# Pairing a minibinder with a strand of an ATP-binding protein

How does one protein grip an exposed strand of another? The strand's backbone offers hydrogen bonds, but water can satisfy those too, so a binder must also suit the surrounding mix of greasy and charged side chains. Our target, an ATP-binding protein from Actinomycetota, presents such a strand beside a helix.

Target sequence: MEVKIGVTDSPRELVFASAQTPAEVEKLVADALSGEPAVLSLTDEKGRRYLVQSARIAYVEIGAADSRRVGFGVVGSEATR

Starting minibinder, 93 residues: SLIGEFRVPSKRKASRTIIENSVGPHTRREVLDRLDRFLRRNGVERRVRRRARRALRRRLLRYSPSARPRYNFRLIATPNSLVIRIFLDPSDQ

The two are predicted to dock like this:
Amino acid sequence: MEVKIGVTDSPRELVFASAQTPAEVEKLVADALSGEPAVLSLTDEKGRRYLVQSARIAYVEIGAADSRRVGFGVVGSEATR
Amino acid sequence: SLIGEFRVPSKRKASRTIIENSVGPHTRREVLDRLDRFLRRNGVERRVRRRARRALRRRLLRYSPSARPRYNFRLIATPNSLVIRIFLDPSDQ
């Protein structure tokens, strides 16, 4: 499962594959963004640790592997789609 | 605090969560611009964006012009729905 983290003052995203479930990653991110831990710590499938100061997290995307190139704008008003 | 939740149908095969957090305080205008950019970047249709922006602006008008609120925007896509949650907190004063 892919995780992308945008960090302030960095032009590049942190991108890695997590062995944790999406719900587990969402909780860790939500806790970090609430300010409880000062540092978000996530581990990839190979055991590498990624440490990001919570205050520098600009955005987090969880589960992006299924994104389409033509855009995300699937419209719910389309009854047959 | 949560100021708005917007739910629309979605036809995605996999769940996806995108969270954008303010990294510092912002002017009221900057918060509105950031919401619009966040929603557009993630493909949210114009009608939903207008509803979300209108609700956010209404809440921001209750703040002092000198206020610098912090925001958190969440987009939660599931196989059946797309949910947008908007959180605002006043500046630390």

All structures and binding outcomes here come from computation, and none from measurement.

At the start, the binder's second strand pairs with the target: T17, I19 and N21 make backbone hydrogen bonds with target I62, V60 and A58, respectively. At one end, R16 forms a salt bridge with target E61; at the other, V23 rests against target T8.

Each variant is made from and compared with the baseline, the best design so far. Residues belong to the binder unless marked as the target's.

## I18L and I19V

On the pairing strand, I18 lies against target E61 and I19 bonds to the backbone of target V60. What happens when they become leucine and valine?

Result: The modelled interaction gets weaker, and both isoleucines stay. No reliable pose emerges to show new contacts. Leucine favors strands less than isoleucine does, and valine is smaller, so either mutation could be responsible.

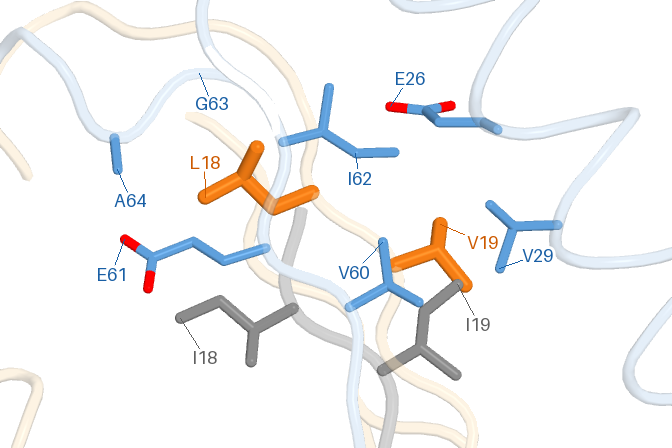
I18L and I19V, with old side chains in gray, new ones in orange and target residues, including V60 and E61, in blue. Dashes in these pictures mark polar contacts in a single prediction; a bond that most other predictions lack is treated as absent in the text.

## E20D and G43R

Strand residue E20 leans on target Y59, while loop residue G43 has no lasting target contact. What do a shorter acid and a new arginine do?

Result: This variant underperforms in silico and is dropped. Its placement is uncertain. Aspartate may suit the strand poorly, or the loop may need glycine's flexibility.

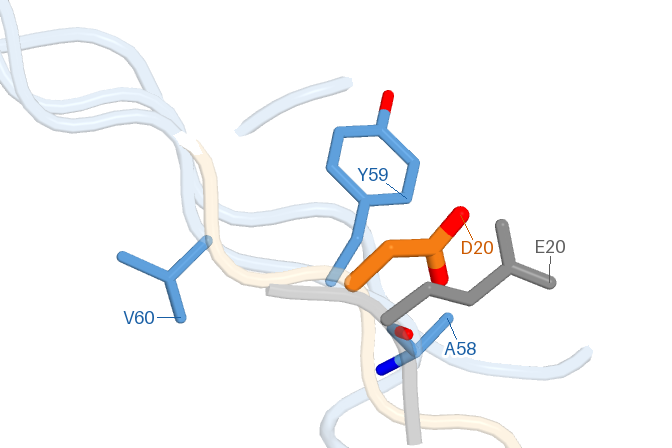
E20D with target A58, Y59 and V60.

## N72D

N72, on the third strand, makes no consistent contact with the target. Does exchanging its amide for an acid matter?

Result: The modelled interaction weakens, so N72 stays. There is no dependable pose, and the contacts do not explain the loss.

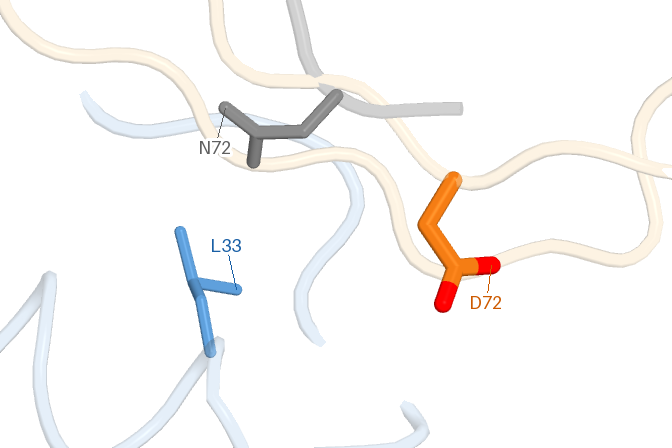
N72D with target L33.

## R74M and A77S

Neither R74, on the third strand, nor A77, in the following loop, steadily touches the target. How do methionine and serine fare there?

Result: The pair outperforms the baseline in silico and is carried forward. The binder shifts, bringing M74 against target L33 and F87 against target S34, while S77 stays unengaged. Methionine plausibly suits the greasy leucine better than a charged arginine does, although its effect is not isolated.

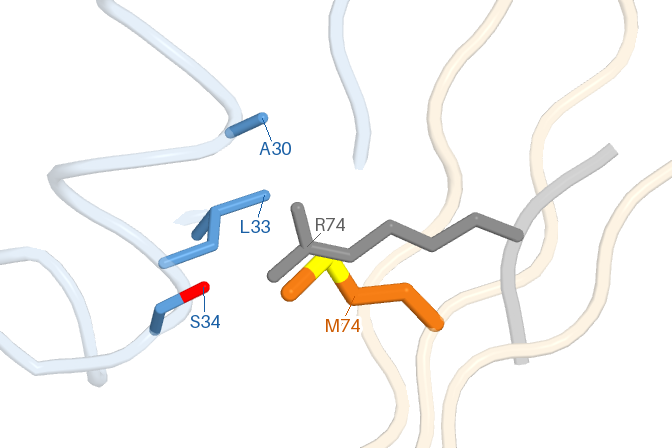
R74M with target A30, L33 and S34.

## R16W, T17F and T78H

R16 makes its salt bridge with target E61 but also sits near the positive target K4. T17 contacts target E26 and I62, and loop residue T78 grazes target E26. What if all three become aromatic?

Result: The modelled interaction gets far weaker, with no trustworthy pose, and the baseline stands. Losing the salt bridge and crowding the strand are both plausible causes.

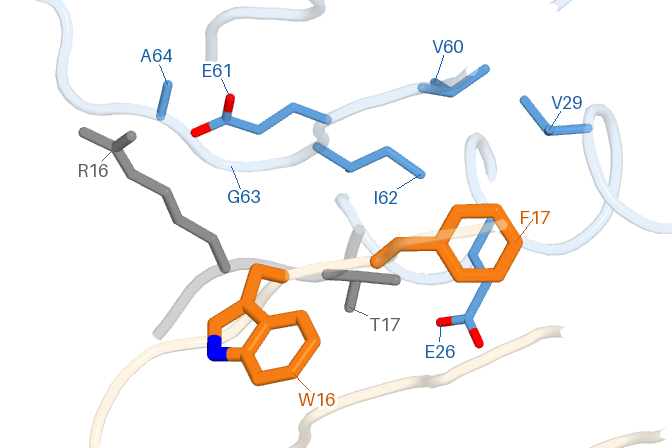
R16W and T17F with target E26, E61 and I62.

## T17V, E20W and N21F

T17 pairs with target I62, and E20 brushes target A58 and Y59. Besides its backbone pairing, N21 touches target L33 and hydrogen-bonds to the backbone of target I57. How does a more hydrophobic strand behave?

Result: It underperforms by a wide margin in silico and is discarded. No clear pose forms. Phenylalanine cannot replace asparagine's side-chain hydrogen bonding, which may contribute, as may the bulk of the new rings.

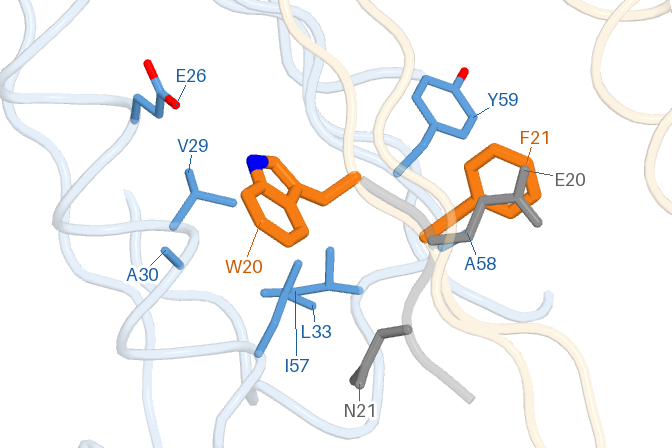
E20W and N21F with target L33, I57, A58 and Y59.

## V23A, I76S and F87N

Loop residue V23 now just reaches target A55, third-strand I76 skims target E26, and fourth-strand F87 rests on target S34. What follows from shrinking all three?

Result: The modelled interaction gets stronger, and all three mutations enter the baseline. A23 has no stable contact, S76 still skims target E26, and N87 still meets target S34. These contacts do not explain the gain, though serine may be a better neighbor for the acid.

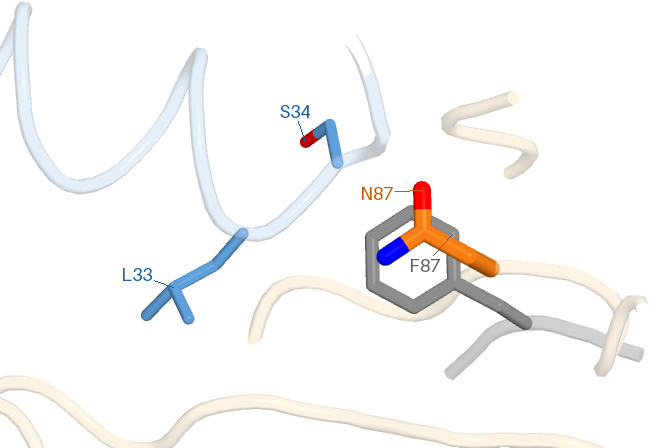
F87N with target L33 and S34.

## E20R

E20 makes only glancing contact with target A58 and Y59. What does reversing its charge do?

Result: The modelled interaction is essentially unchanged, and E20 stays. R20 brushes the same residues, which suggests that the sign of the charge matters little here.

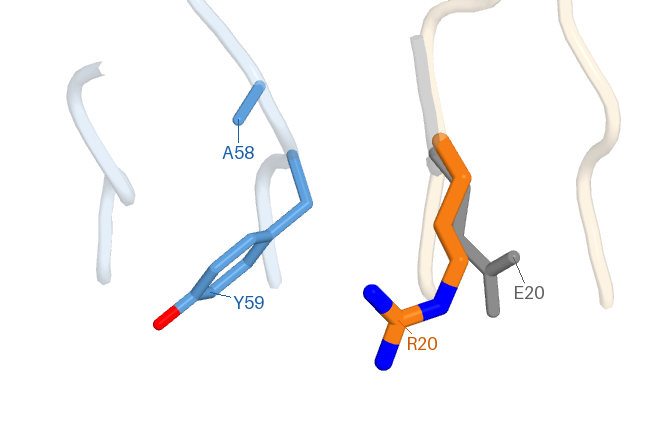
E20R with target A58 and Y59.

## A23V

The binder's A23, just past the pairing strand, has no regular partner on the target. What happens when valine returns?

Result: Valine outperforms alanine in silico and is kept. V23 settles against target T8 and A58, and T17 gains a hydrogen bond to target E26, while I18, I19 and M74 give up some packing. The branched side chain probably fills space that alanine cannot, so the earlier trio may have succeeded despite V23A.

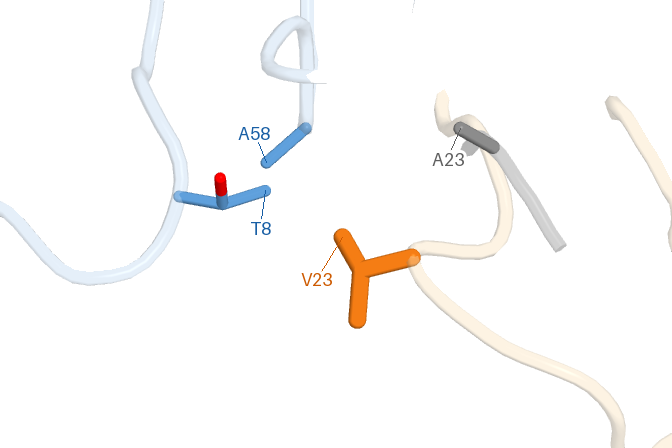
A23V with target T8 and A58.

## S10L and S15Y

Both serines lie in a loop. S10 has no steady target contact, whereas S15 shares a backbone hydrogen bond with target A64. How do larger side chains fare?

Result: The variant underperforms heavily in silico, and the serines remain. With no reliable pose, we can only infer that the added bulk may disturb the loop leading into the pairing strand.

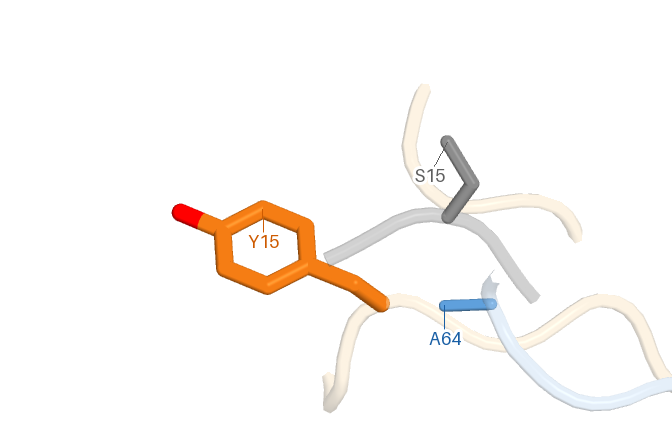
S15Y with target A64.

## S15V, R16Y and E20I

S15 bonds to the backbone of target A64, R16 pairs its charge with target E61, and E20 grazes target A58 and Y59. What if all three become more hydrophobic?

Result: A much weaker modelled interaction leaves the baseline in place. The binder moves, and I20 presses on target Y59, but V15 only brushes target G63 and A64, and Y16 target I62 and G63. The new packing seemingly cannot repay the lost hydrogen bond and salt bridge.

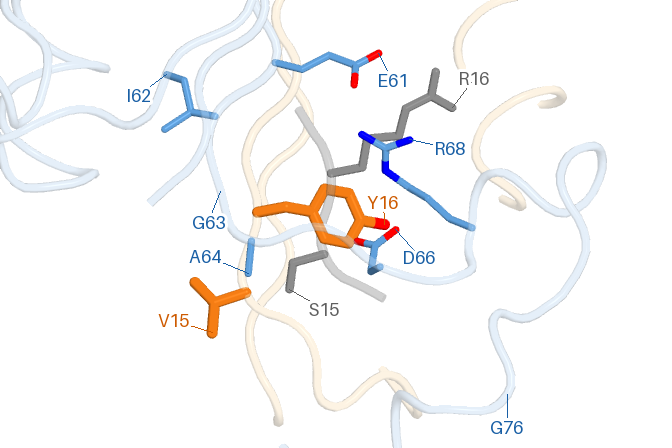
S15V and R16Y with target E61, I62, G63 and A64.

## I18Y, N21L and S76Y

I18 lightly touches target V60 and E61, N21 hydrogen-bonds to target I57 and A58, and S76 skims target E26. What do two tyrosines and a leucine bring?

Result: In silico, the variant greatly underperforms and is set aside. Its pose is unresolved. Leucine is close to asparagine in size but lacks the amide, a possible cost that cannot be separated from the effects of the tyrosines.

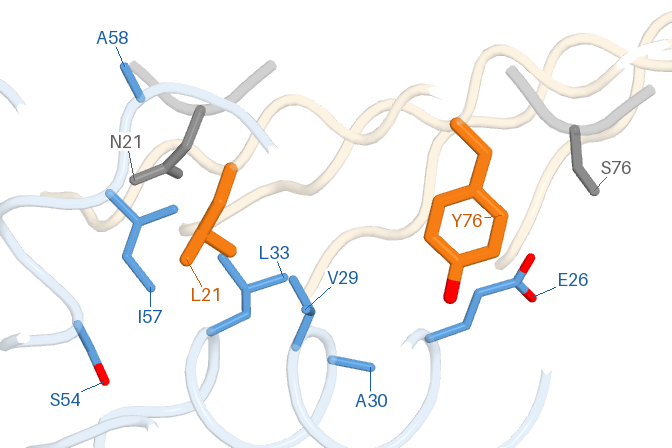
N21L and S76Y with target E26, L33, I57 and A58.

## E20L and T78S

E20 still brushes target A58 and Y59, and T78 now lacks a lasting contact. Where do leucine and serine take the design?

Result: The modelled interaction strengthens, and both mutations are kept. L20 makes the same light contacts, S78 makes no steady ones, and T17 loses its hold on target E26. The contacts offer no clear reason; perhaps leucine is more comfortable than an acid beside target Y59.

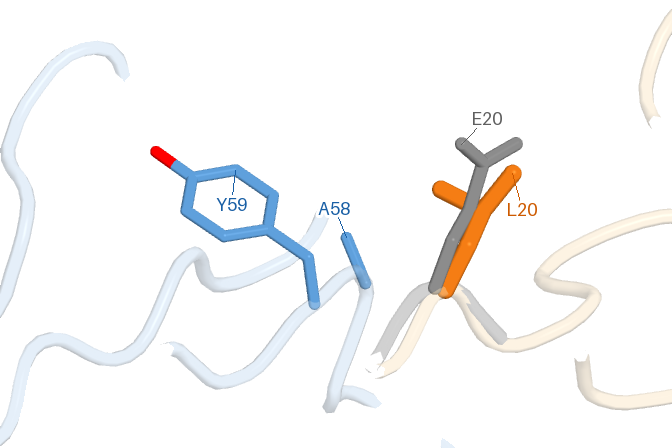
E20L with target A58 and Y59.

## A14L and N87F

Neither loop residue A14 nor strand residue N87 consistently touches the target in this baseline. What comes of making both larger and greasier?

Result: The modelled interaction becomes far weaker, and neither mutation is retained. No convincing pose emerges, so the contacts cannot say why.

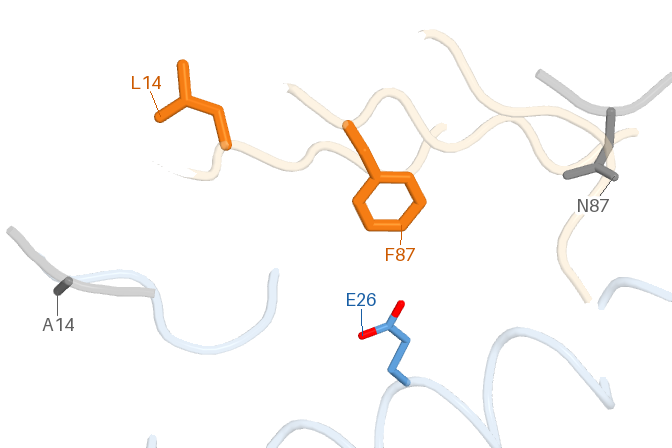
A14L and N87F with target E26.

## N87F

N87 again starts without a stable target contact. What does phenylalanine do on its own?

Result: It underperforms sharply in silico, so N87 stays. In a shifted pose, F87 meets target S34 and M74 meets target A30 and L33, but V23 leaves target T8 and A58. In this background, the ring may favor a placement that sacrifices more useful packing than it adds.

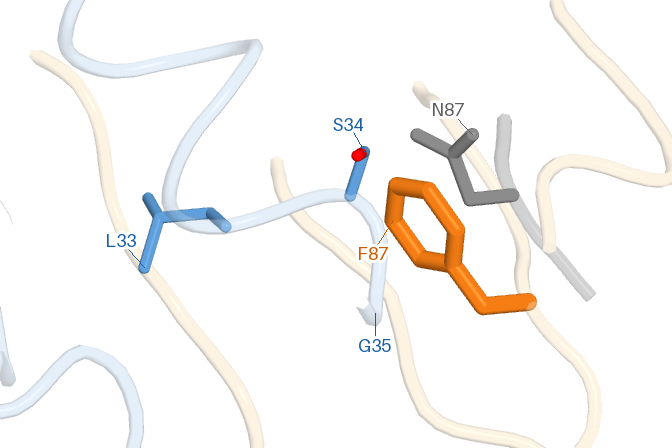
N87F with target L33, S34 and G35.

## I18V, L20P and R70L

All three residues make light contacts: I18 with target V60 and E61, L20 with target A58 and Y59, and third-strand R70 with target L33. How do valine, proline and leucine compare?

Result: The modelled interaction gets much weaker, no pose is dependable, and the baseline holds. Proline is a natural suspect because it lacks a backbone NH and distorts strands, but it is not tested alone.

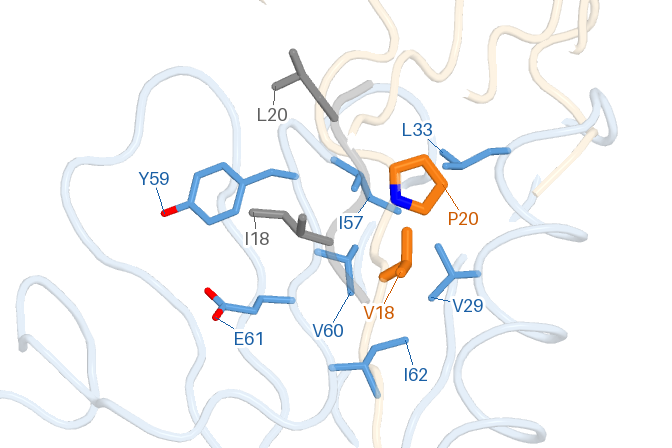
I18V and L20P with target Y59, V60 and E61.

## I18Y, I19L and V23T

I18 grazes target V60 and E61, I19 lies against target V29 while pairing with target V60, and V23 rests on target T8 and A58. What do tyrosine, leucine and threonine change?

Result: The variant underperforms by a large margin in silico and is dropped. Y18 gains a hydrogen bond to target E61, and T23 retains valine's contacts. L19 keeps its backbone bond but loses target V29. That lost packing, or a hydroxyl in valine's place, may outweigh the new bond.

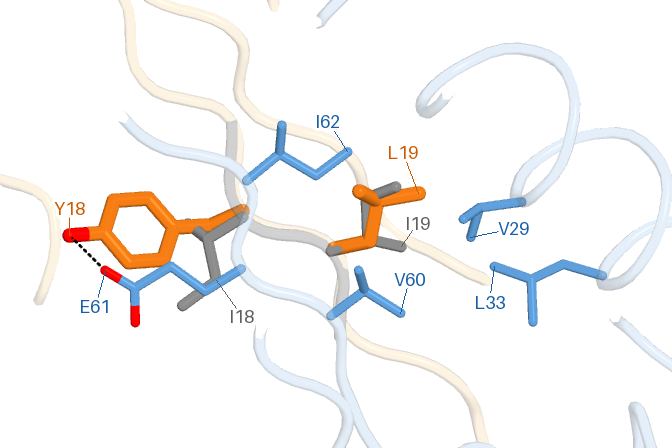
I18Y and I19L with target V29, V60 and E61.

## N72D, P79T and N87F

N72 now sits against target L33, while loop residue P79 and strand residue N87 have no steady contacts. What happens when two previously tried mutations join the replacement of a proline?

Result: Together they outperform the baseline in silico, and all three are kept. D72 stays against target L33, and F87 meets target S34. T17 regains its hydrogen bond and packing with target E26, I19 adds packing on target V60, and V23 holds its place.

N72D and N87F each underperform alone in silico, though N72D's solo test uses the starting design. Removing proline may let the loop relax and accommodate them, but no variant isolates P79T.

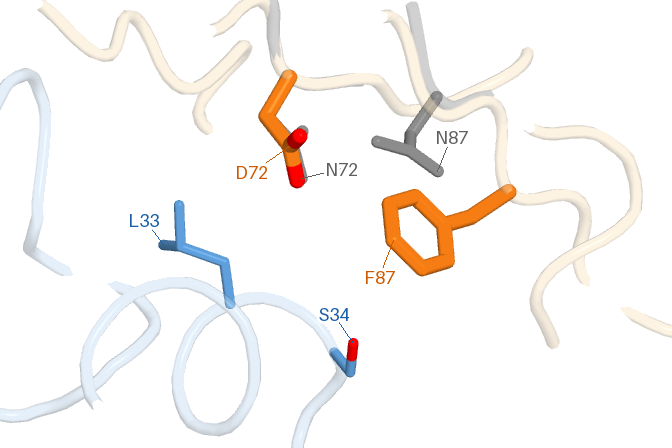
N72D and N87F with target L33 and S34.

## R37Q and F38K

R37 and F38 belong to the binder's first helix and have no persistent target contact. Do glutamine and lysine make a difference there?

Result: The modelled interaction is far weaker, with no reliable pose, and the baseline is retained. Interface contacts do not explain this. Replacing an aromatic ring with a charge may unsettle the binder's own fold.

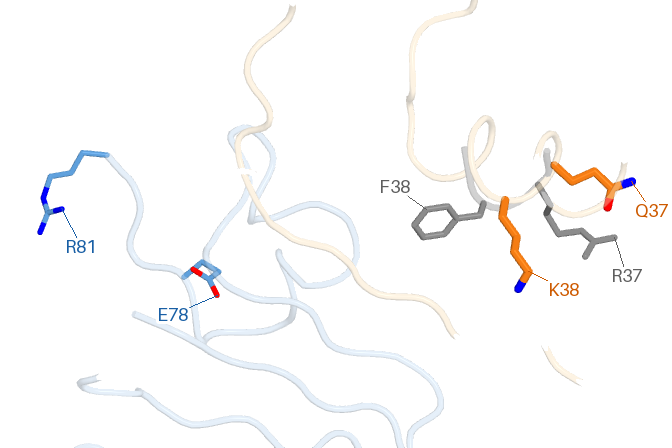
R37Q and F38K with target E78 and R81.

## What the predictions favor

The best design carries E20L, N72D, R74M, I76S, A77S, T78S and P79T; V23 and F87 are back as they began. It far outperforms the starting design in silico, and its interface is predicted with confidence.

Final sequence: SLIGEFRVPSKRKASRTIILNSVGPHTRREVLDRLDRFLRRNGVERRVRRRARRALRRRLLRYSPSARPRYDFMLSSSTNSLVIRIFLDPSDQ

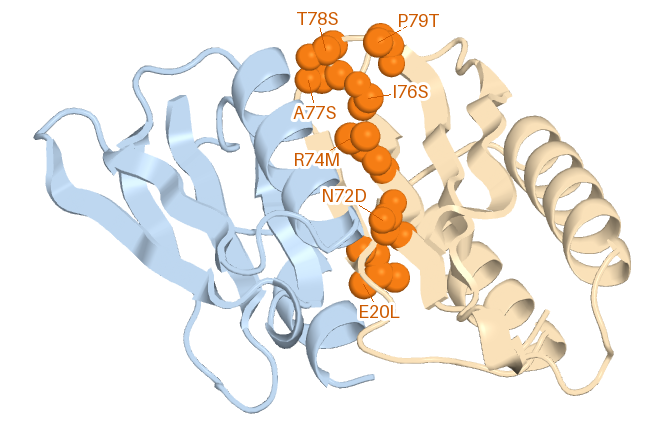
The final complex, with the target in pale blue, the binder in pale orange and side chains that differ from the start as orange spheres.

So what does this target want? The predictions favor a strand in which T17, I19 and N21 pair with the backbone of target I62, V60 and A58. Their side chains supply a small hydroxyl group for target E26, a branched hydrophobe for target V29 and V60, and an amide for the backbone of target I57. Flanking them are a positive R16 for target E61 and a compact, nonpolar V23 for target T8 and A58. Of these preferences, only valine over alanine is tested alone. Position 20 is more permissive, accepting glutamate, arginine or leucine.

Along the target's helix, the favored design offers small hydrogen-bond donors, S76 and S78, to target E26, with M74 packed alongside. S78 also bonds to the backbone of target A23, and R85 to target S34 and the backbone of target A30. D72 and F87 rest on target L33 and S34, but are favored only in the combination with T79.

The predictions argue against combinations that load positions 15 to 17 with aromatic rings, remove the charge of R16 or the amide of N21, reshape I19, put proline in the pairing strand, or alter R37 and F38 in the binder's helix. They favor added contacts when the paired strand and its flanking residues keep their hold.